# Reading a nanobody interface with acylphosphatase

The target is acylphosphatase: MIARHVFVSGRVQGVFFRDWTVETARALGLTGWVRNLSDGRVEVVAQGDENAMNRLLEKCREGSEAARVDKLDVSPAEPQDFTSFERAATA

The starting nanobody, numbered sequentially along its chain, is: EVQLVESGGGLVQPGRSLTLSCAASGSSFSGDLMGWYRQAPGKQRELVAAIIDDVINYADSVKGRFTISRDNAKNSIYLQMNSLRPEDTALYYCARYDSKDSGRMYWGQGTQVTVSS

Structure prediction before any mutation:
């Protein structure tokens, strides 16, 4: 069980990046949340199995046809009492 | 055009086994999230098992009883369901999430599994 705090930079808003993150994290058994930031970044807090986390982060770095990920800033986080993975309000 | 076709459902007694298959048409699903979901009457659709590359996740209710596998050459995934219980009764869907087309999840029509004494 590990927790990570992630900031995603690039063309990552308005391209379904949050929806993809929610579905992928849920399928991988991760809990936490994802939200847009007013500065154009996406913020992710996730926790769960280390292999599942590494897979989520690898797929985030790859991006998609619509989402170009320029940078992934990853740091450790404190585990919390998350029971699901959800979209959170823009901050 | 992506299509997903499930098969292998049926009526079985508790404690028995079934294998579900899902064949994907179109492009290779290598690198995509693939999974099995189920929906019982009056309930929301729930994850059963998912696979992406070498990472597999199971719902707690099926761990140790169900096994997801993938055959990239046949563009197919499978769900081996052992020690079936009445609560496993549901319509089982194959799903594909194309990482290149974010926001889209492709679903099959489903295959019915009924576990009854």
């Amino acid at each position: 069980m590990i927790a990570r705090h992630v900031f995603v930079s690039g063309r990552v808003q308005g391209v379904f990046f949050r929806d993809w993150t929610v579905e992928t994290a849920r399928a991988l058994g991760l809990t936490g949340w994802v939200r847009n930031l007013s500065d154009g970044r996406v913020e992710v807090v996730a926790q769960g199995d280390e292999n599942a986390m590494n897979r989520l982060l690898e797929k985030c770095r790859e991006g998609s046809e619509a989402a170009r990920v320029d940078k992934l800033d990853v740091s450790p986080a404190e585990p919390q009492d998350f029971t699901s993975f959800e979209r959170a309000a823009t901050a | 055009e992506v299509q997903l076709v499930e098969s292998g459902g049926g009526l079985v007694q508790p404690g028995r086994s079934l294998t579900l298959s899902c064949a994907a048409s179109g492009s290779s699903f290598s690198g995509d999230l693939m999974g099995w979901y189920r929906q019982a009457p009056g309930k929301q659709r729930e994850l059963v098992a998912a696979i992406i590359d070498d990472v597999i996740n199971y719902a707690d209710s099926v761990k140790g009883r169900f096994t997801i596998s993938r055959d990239n050459a046949k563009n197919s995934i499978y769900l081996q369901m052992n020690s079936l219980r009445p609560e496993d009764t549901a319509l089982y869907y194959c799903a594909r999430y194309d990482s290149k087309d974010s926001g889209r999840m492709y679903w099959g029509q489903g295959t019915q599994v009924t576990v009854s004494s």

Every structure and binding outcome here is a computed prediction, with no measured affinity behind it.

## CDR2 beside target A27

Step 1. What does N57Q, in the nanobody's CDR2, do to the starting design?

Prediction: Binding is expected to be weaker. Binder N57 hydrogen-bonds to the backbone of target A27 and rests against A27 and L28, whereas the Q57 variant cannot be placed reliably on the target. Glutamine keeps the amide but adds a methylene, which may push that group past its partner. The starting design remains the current lead.

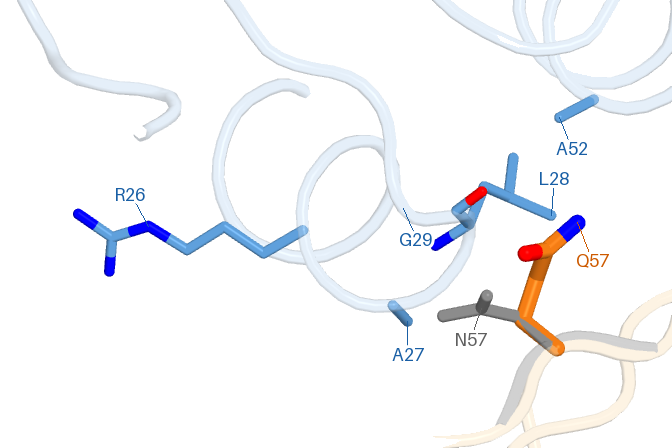
N57Q laid onto the earlier pose near target A27 and L28, with the old side chain gray, the new one orange and target residues blue. The close-ups each come from a single predicted structure, whose polar contacts are dashed; some don't hold up in repeat predictions, and the text doesn't count them.

Step 2. How does N57L fare at the same position?

Prediction: This mutation is predicted to be damaging, and it is dropped. No dependable pose emerges. Leucine is close to asparagine in size, but its side chain cannot hydrogen-bond to target A27, suggesting that nonpolar contact alone is not enough here.

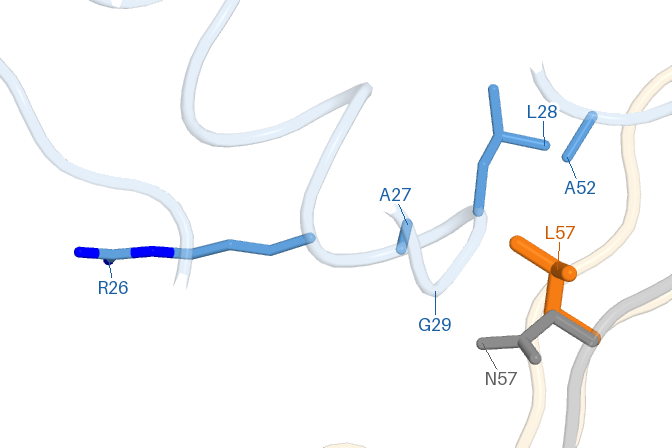
N57L overlaid on the earlier pose, beside target R26, A27, L28, G29 and A52.

## CDR3 and the surface around target W20 and K59

Step 3. What follows from S102T in CDR3?

Prediction: Modelled binding is about the same, so the current lead stays. Binder S102 hydrogen-bonds to the backbone of target V15, while T102 finds no lasting contact. The backbone hydrogen bond between binder K100 and target E65 also disappears. Neither bond seems to contribute much in this setting.

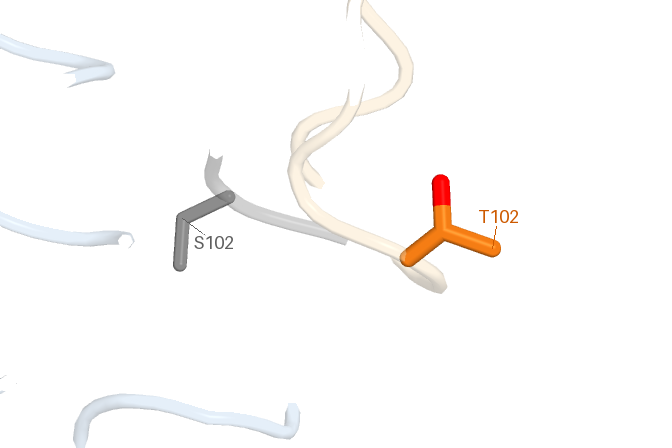
S102T with the old binder laid onto the new pose and no target residue near enough to draw.

Step 4. Does S99V, also in CDR3, change predicted binding?

Prediction: It makes no real difference and is not carried forward. Serine and valine alike only graze target W20, G63 and S64. A more hydrophobic side chain probably gains little when it is so loosely engaged with the target.

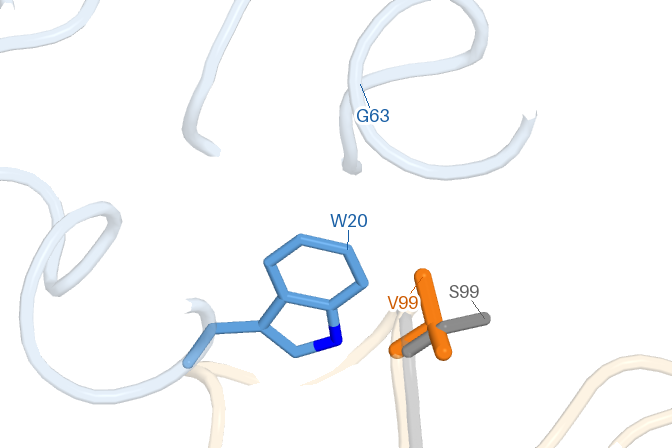
S99V beside target W20 and G63.

Step 5. What happens when D53R reverses a charge in CDR2?

Prediction: Computed binding is weaker, and D53 is retained. The aspartate lies against target R55 and forms salt bridges with both R55 and K59. The arginine variant has no trustworthy pose, plausibly because it removes those bridges and brings a positive charge toward two others.

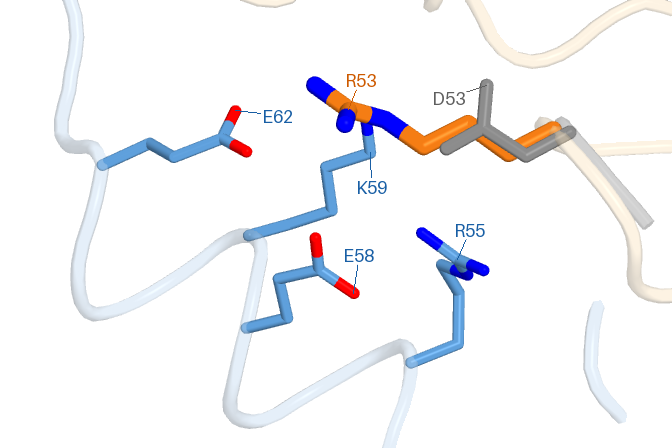
D53R superimposed on the earlier pose, with target R55, E58, K59 and E62.

Step 6. How does the design respond to Y97N in CDR3?

Prediction: The mutation is predicted to be tolerated, without displacing the current lead. Binder Y97 presses against target W20 and E23 and hydrogen-bonds to the W20 backbone. N97 gives up the packing but makes a hydrogen bond to W20. The aromatic ring therefore appears dispensable, at least when a polar contact remains.

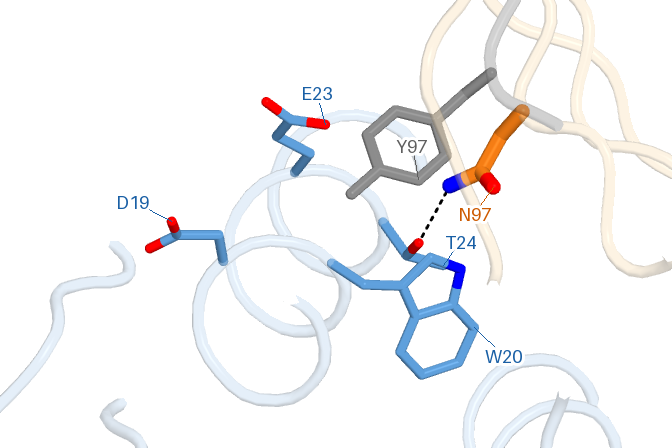
Y97N among target D19, W20, E23 and T24.

Step 7. What is the effect of G31R in CDR1?

Prediction: Expected binding is essentially unchanged, and the current lead keeps glycine. The backbone of binder residue 31 hydrogen-bonds to target K59 in both versions. R31 adds salt bridges to target E58 and E62, but also sits near the positive charge of K59. The gains and costs may roughly cancel.

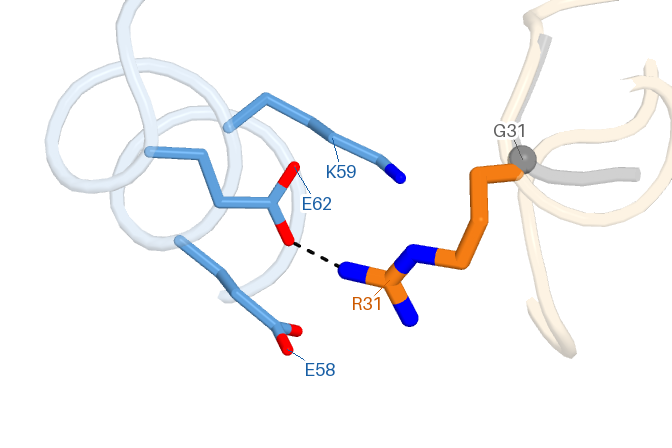
G31R with target E58, K59 and E62.

Step 8. Where does D53K, in CDR2, stand against the current lead?

Prediction: It falls behind, with weaker predicted binding. The salt bridges from binder D53 to target R55 and K59 are impossible for lysine, and no convincing bound arrangement is found. Lysine and arginine differ in shape yet give the same outcome, which points to charge as the likely cause.

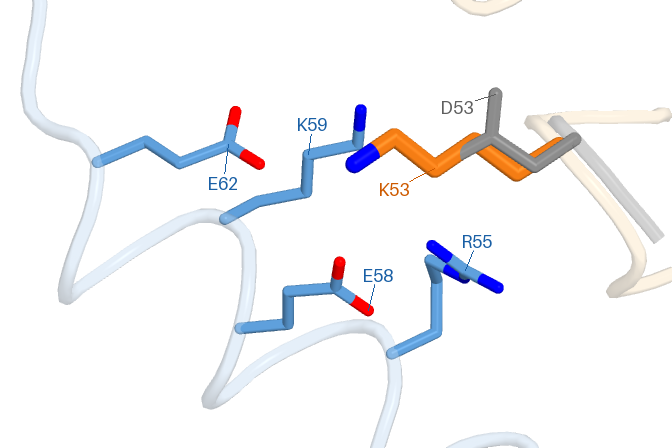
D53K laid onto the earlier pose, near target R55, E58, K59 and E62.

## The target helices and their neighboring loops

Step 9. What does N57R do in CDR2?

Prediction: Modelled binding weakens, so N57 stays. The variant's position on the target is uncertain. Arginine can donate hydrogen bonds, but it is probably too long to reproduce the fit of asparagine against target A27 and L28. Together with glutamine and leucine, it suggests that both length and polarity matter here.

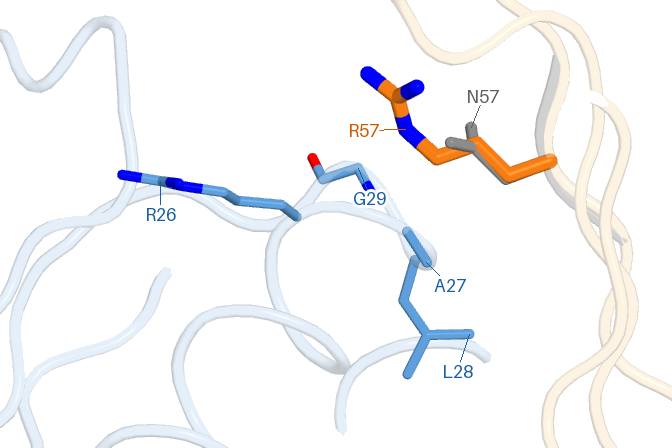
N57R overlaid on the earlier pose, with target R26, A27, L28 and G29.

Step 10. How does G31E, in CDR1, compare with the current lead?

Prediction: It is predicted to be damaging and is set aside. Binder G31 bonds to target K59 through its backbone, and an acid might seem a natural partner for that lysine. However, the variant yields no reliable pose. Repulsion from nearby target E58 and E62 is one possibility, and the loss of glycine's backbone freedom is another.

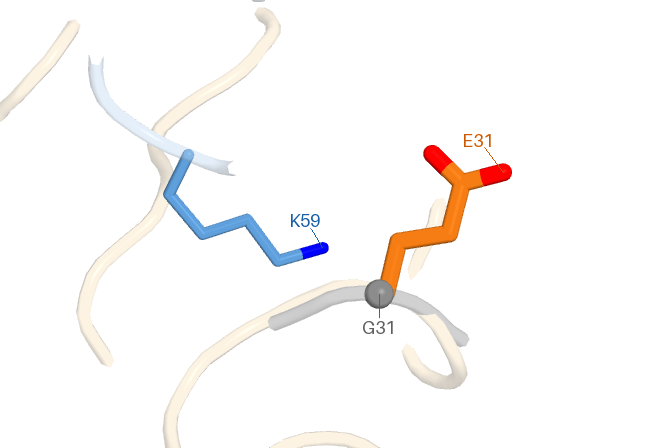
G31E next to target K59.

Step 11. What comes of adding a hydroxyl group in CDR2 with A50S?

Prediction: Weaker binding is expected, and alanine is kept. Binder A50 sits against target A27, which also touches binder L33 and L47. The serine variant cannot be positioned with confidence. Its hydroxyl may have to shed water in this nonpolar cluster without gaining a hydrogen bond in return.

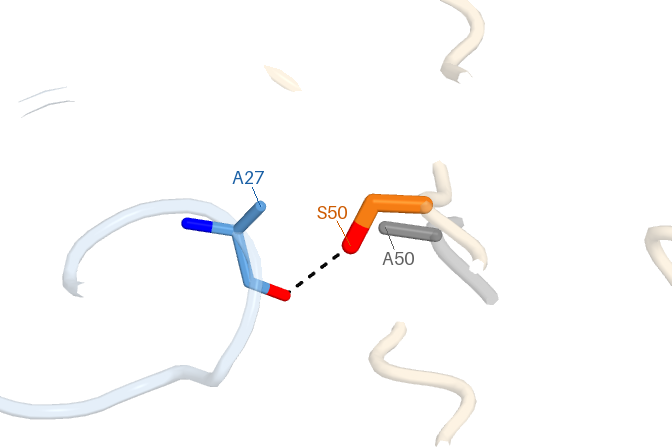
A50S beside target A27.

Step 12. How does S102D, in CDR3, affect the design?

Prediction: Computed binding holds about level, leaving the current lead in place. The hydrogen bond from binder S102 to the target V15 backbone gives way to a glancing contact with target F16. Binder K100 also loses its backbone bond to target E65. As with threonine, these losses have little apparent cost.

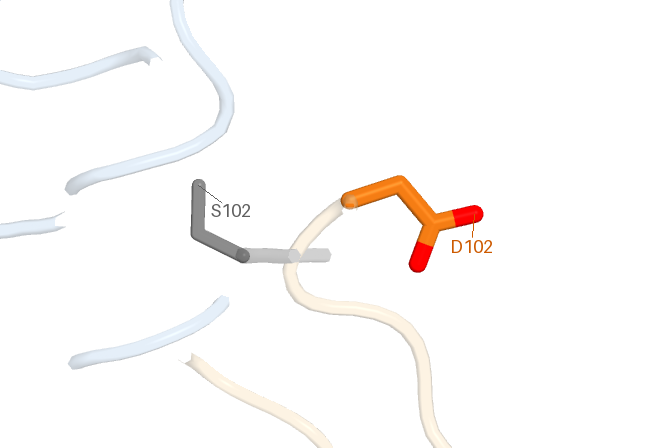
S102D with the old binder overlaid on the new pose and no target residue within drawing range.

Step 13. What does a neutral amide do in CDR1, with G31N?

Prediction: Predicted binding is weaker, and G31 remains. No credible pose shows whether the backbone bond to target K59 survives. Asparagine is uncharged, so repulsion cannot explain every loss at this position. Replacing glycine may carry a steric or conformational cost that arginine offsets with its salt bridges, although the contacts do not establish this.

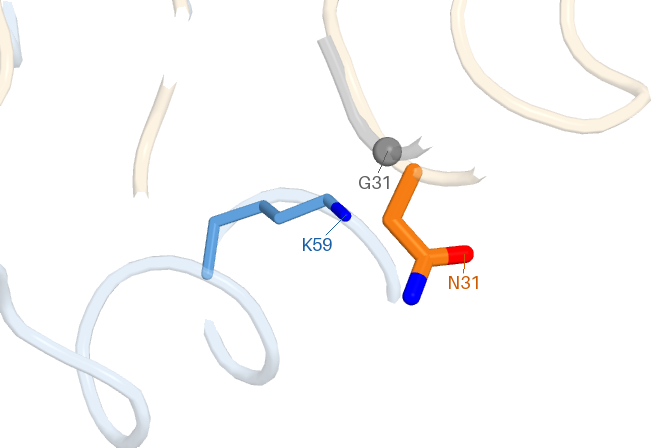
G31N alongside target K59.

Step 14. What is the result of S102R in CDR3?

Prediction: Predicted binding is far stronger, and this variant becomes the current lead. Serine's hydrogen bond to target V15 is gone. Instead, R102 lies against target W20, G63 and S64 and hydrogen-bonds to the backbones of K59 and G63. Arginine seems suited to this site because its long side chain supplies packing surface while its guanidinium group can reach backbone carbonyls near the end of a helix.

The gain comes despite two losses elsewhere: binder V55 no longer contacts target L28, and binder Y97 loses its hydrogen bond to the target W20 backbone.

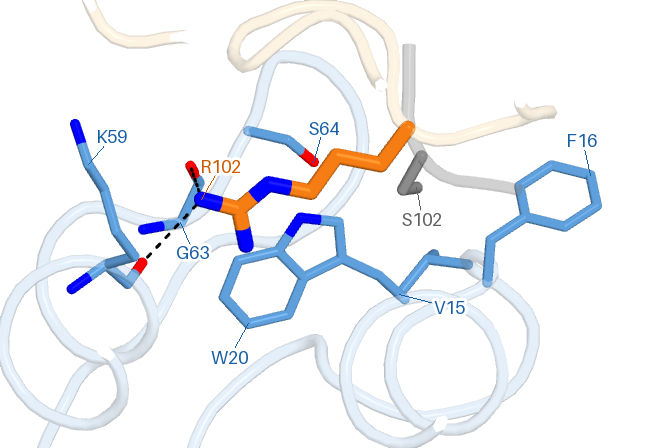
S102R among target V15, F16, W20, K59, G63 and S64.

## CDR3 and CDR1 near target F16 and K59

Step 15. With S102R in the current lead, what does R102I do?

Prediction: The mutation is predicted to be severely damaging, so R102 is retained. I102 still touches target W20, G63 and S64 and adds F17, but it cannot make arginine's hydrogen bonds to K59 and G63. Elsewhere, packing is lost between binder V55 and target R55 and between binder M105 and target E23, as is the backbone bond from binder K100 to target E65. Hydrophobic contact alone appears unable to replace arginine's polar anchoring.

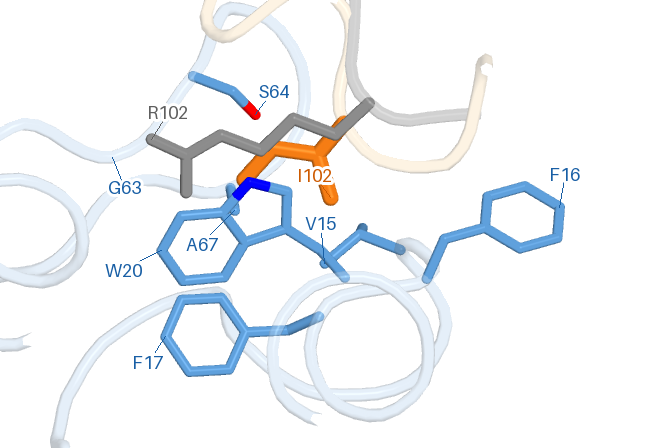
R102I with target F16, F17, W20, G63 and S64.

Step 16. How does the current lead respond to G31D in CDR1?

Prediction: Modelled binding is much weaker, and the mutation is discarded. Where G31 makes its backbone bond to target K59, the aspartate variant gives no dependable structure to inspect. The result agrees with G31E and G31N. Aspartate may pay the cost of replacing glycine while also bringing negative charge toward target E58 and E62.

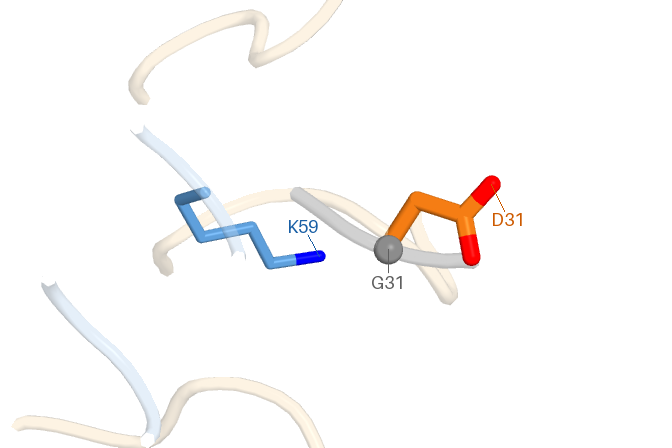
G31D beside target K59.

Step 17. What follows from G103Q in CDR3?

Prediction: It is predicted to be advantageous, and it joins S102R in the current lead. Binder G103 only brushes target F16, whereas Q103 settles against it. Glutamine is polar, but its methylenes and flat amide can cover an aromatic surface that glycine has no side chain to reach. That added contact probably accounts for the gain.

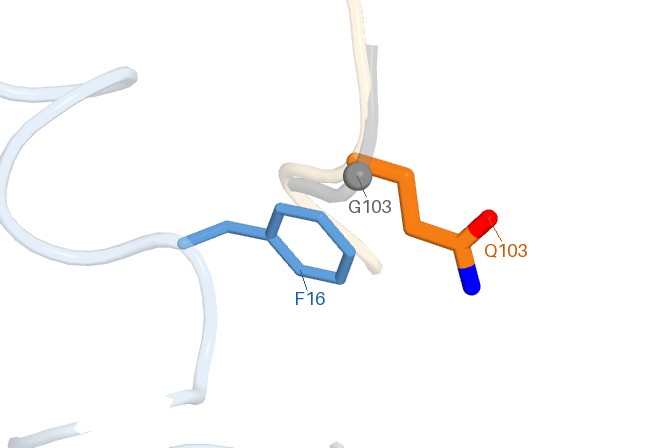
G103Q next to target F16.

Step 18. What does R102T do in the S102R/G103Q design?

Prediction: Expected binding drops sharply, and the current lead stands. T102 has no persistent target contact, so arginine's packing and its hydrogen bonds to target K59 and G63 vanish. Binder Q103 trades its contact with target F16 for a hydrogen bond to S64. Like charges also approach each other, with binder D53 near target E58 and binder D101 near target E65.

Threonine roughly matches serine in step 3, so the large loss here most likely reflects the removal of arginine.

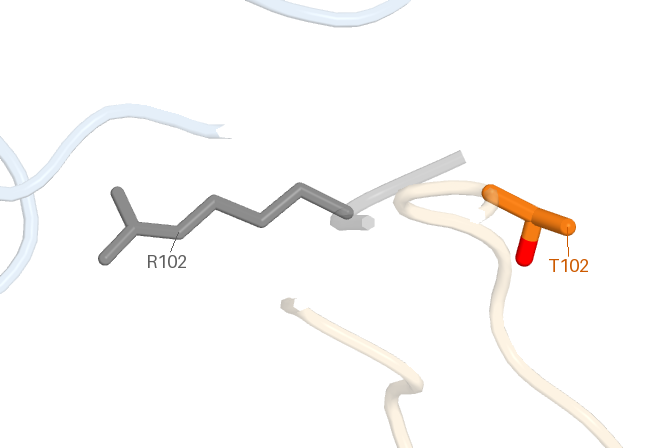
R102T with the old binder laid onto the new pose and no target residue close enough to show.

## The interface as a whole

The best design overall is S102R/G103Q, with far stronger predicted binding than the start: EVQLVESGGGLVQPGRSLTLSCAASGSSFSGDLMGWYRQAPGKQRELVAAIIDDVINYADSVKGRFTISRDNAKNSIYLQMNSLRPEDTALYYCARYDSKDRQRMYWGQGTQVTVSS

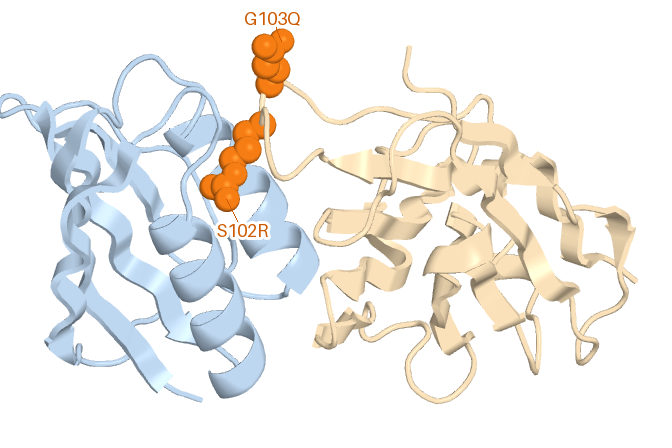
The whole final complex, with the target pale blue, the binder pale orange and the S102R/G103Q side chains as orange spheres.

In CDR3, the predictions favor arginine at binder position 102, where it both packs against target W20, G63 and S64 and hydrogen-bonds to the backbones of K59 and G63. Neither short polar side chains nor isoleucine match it. Next door, they favor glutamine over glycine at 103, apparently for its contact with target F16. Binder positions 97 and 99 look more forgiving, though each is sampled with just one mutation, in the starting design.

In CDR2, they favor an acidic D53 facing target R55 and K59, a small nonpolar A50 against target A27, and the short amide of N57 at the A27 backbone. Binder L33, L47, I52, D54 and V55 also contact the target helices, while K100 and M105 meet target E65 and E23 respectively, but their side-chain preferences are untested. In CDR1, the predictions support keeping G31, with arginine tolerated.

The mutations to avoid, on these predictions, are a positive charge at binder position 53, serine at 50, a longer or nonpolar side chain at 57, an acid or asparagine at 31, and replacements at 102 that give up arginine's reach and hydrogen bonds.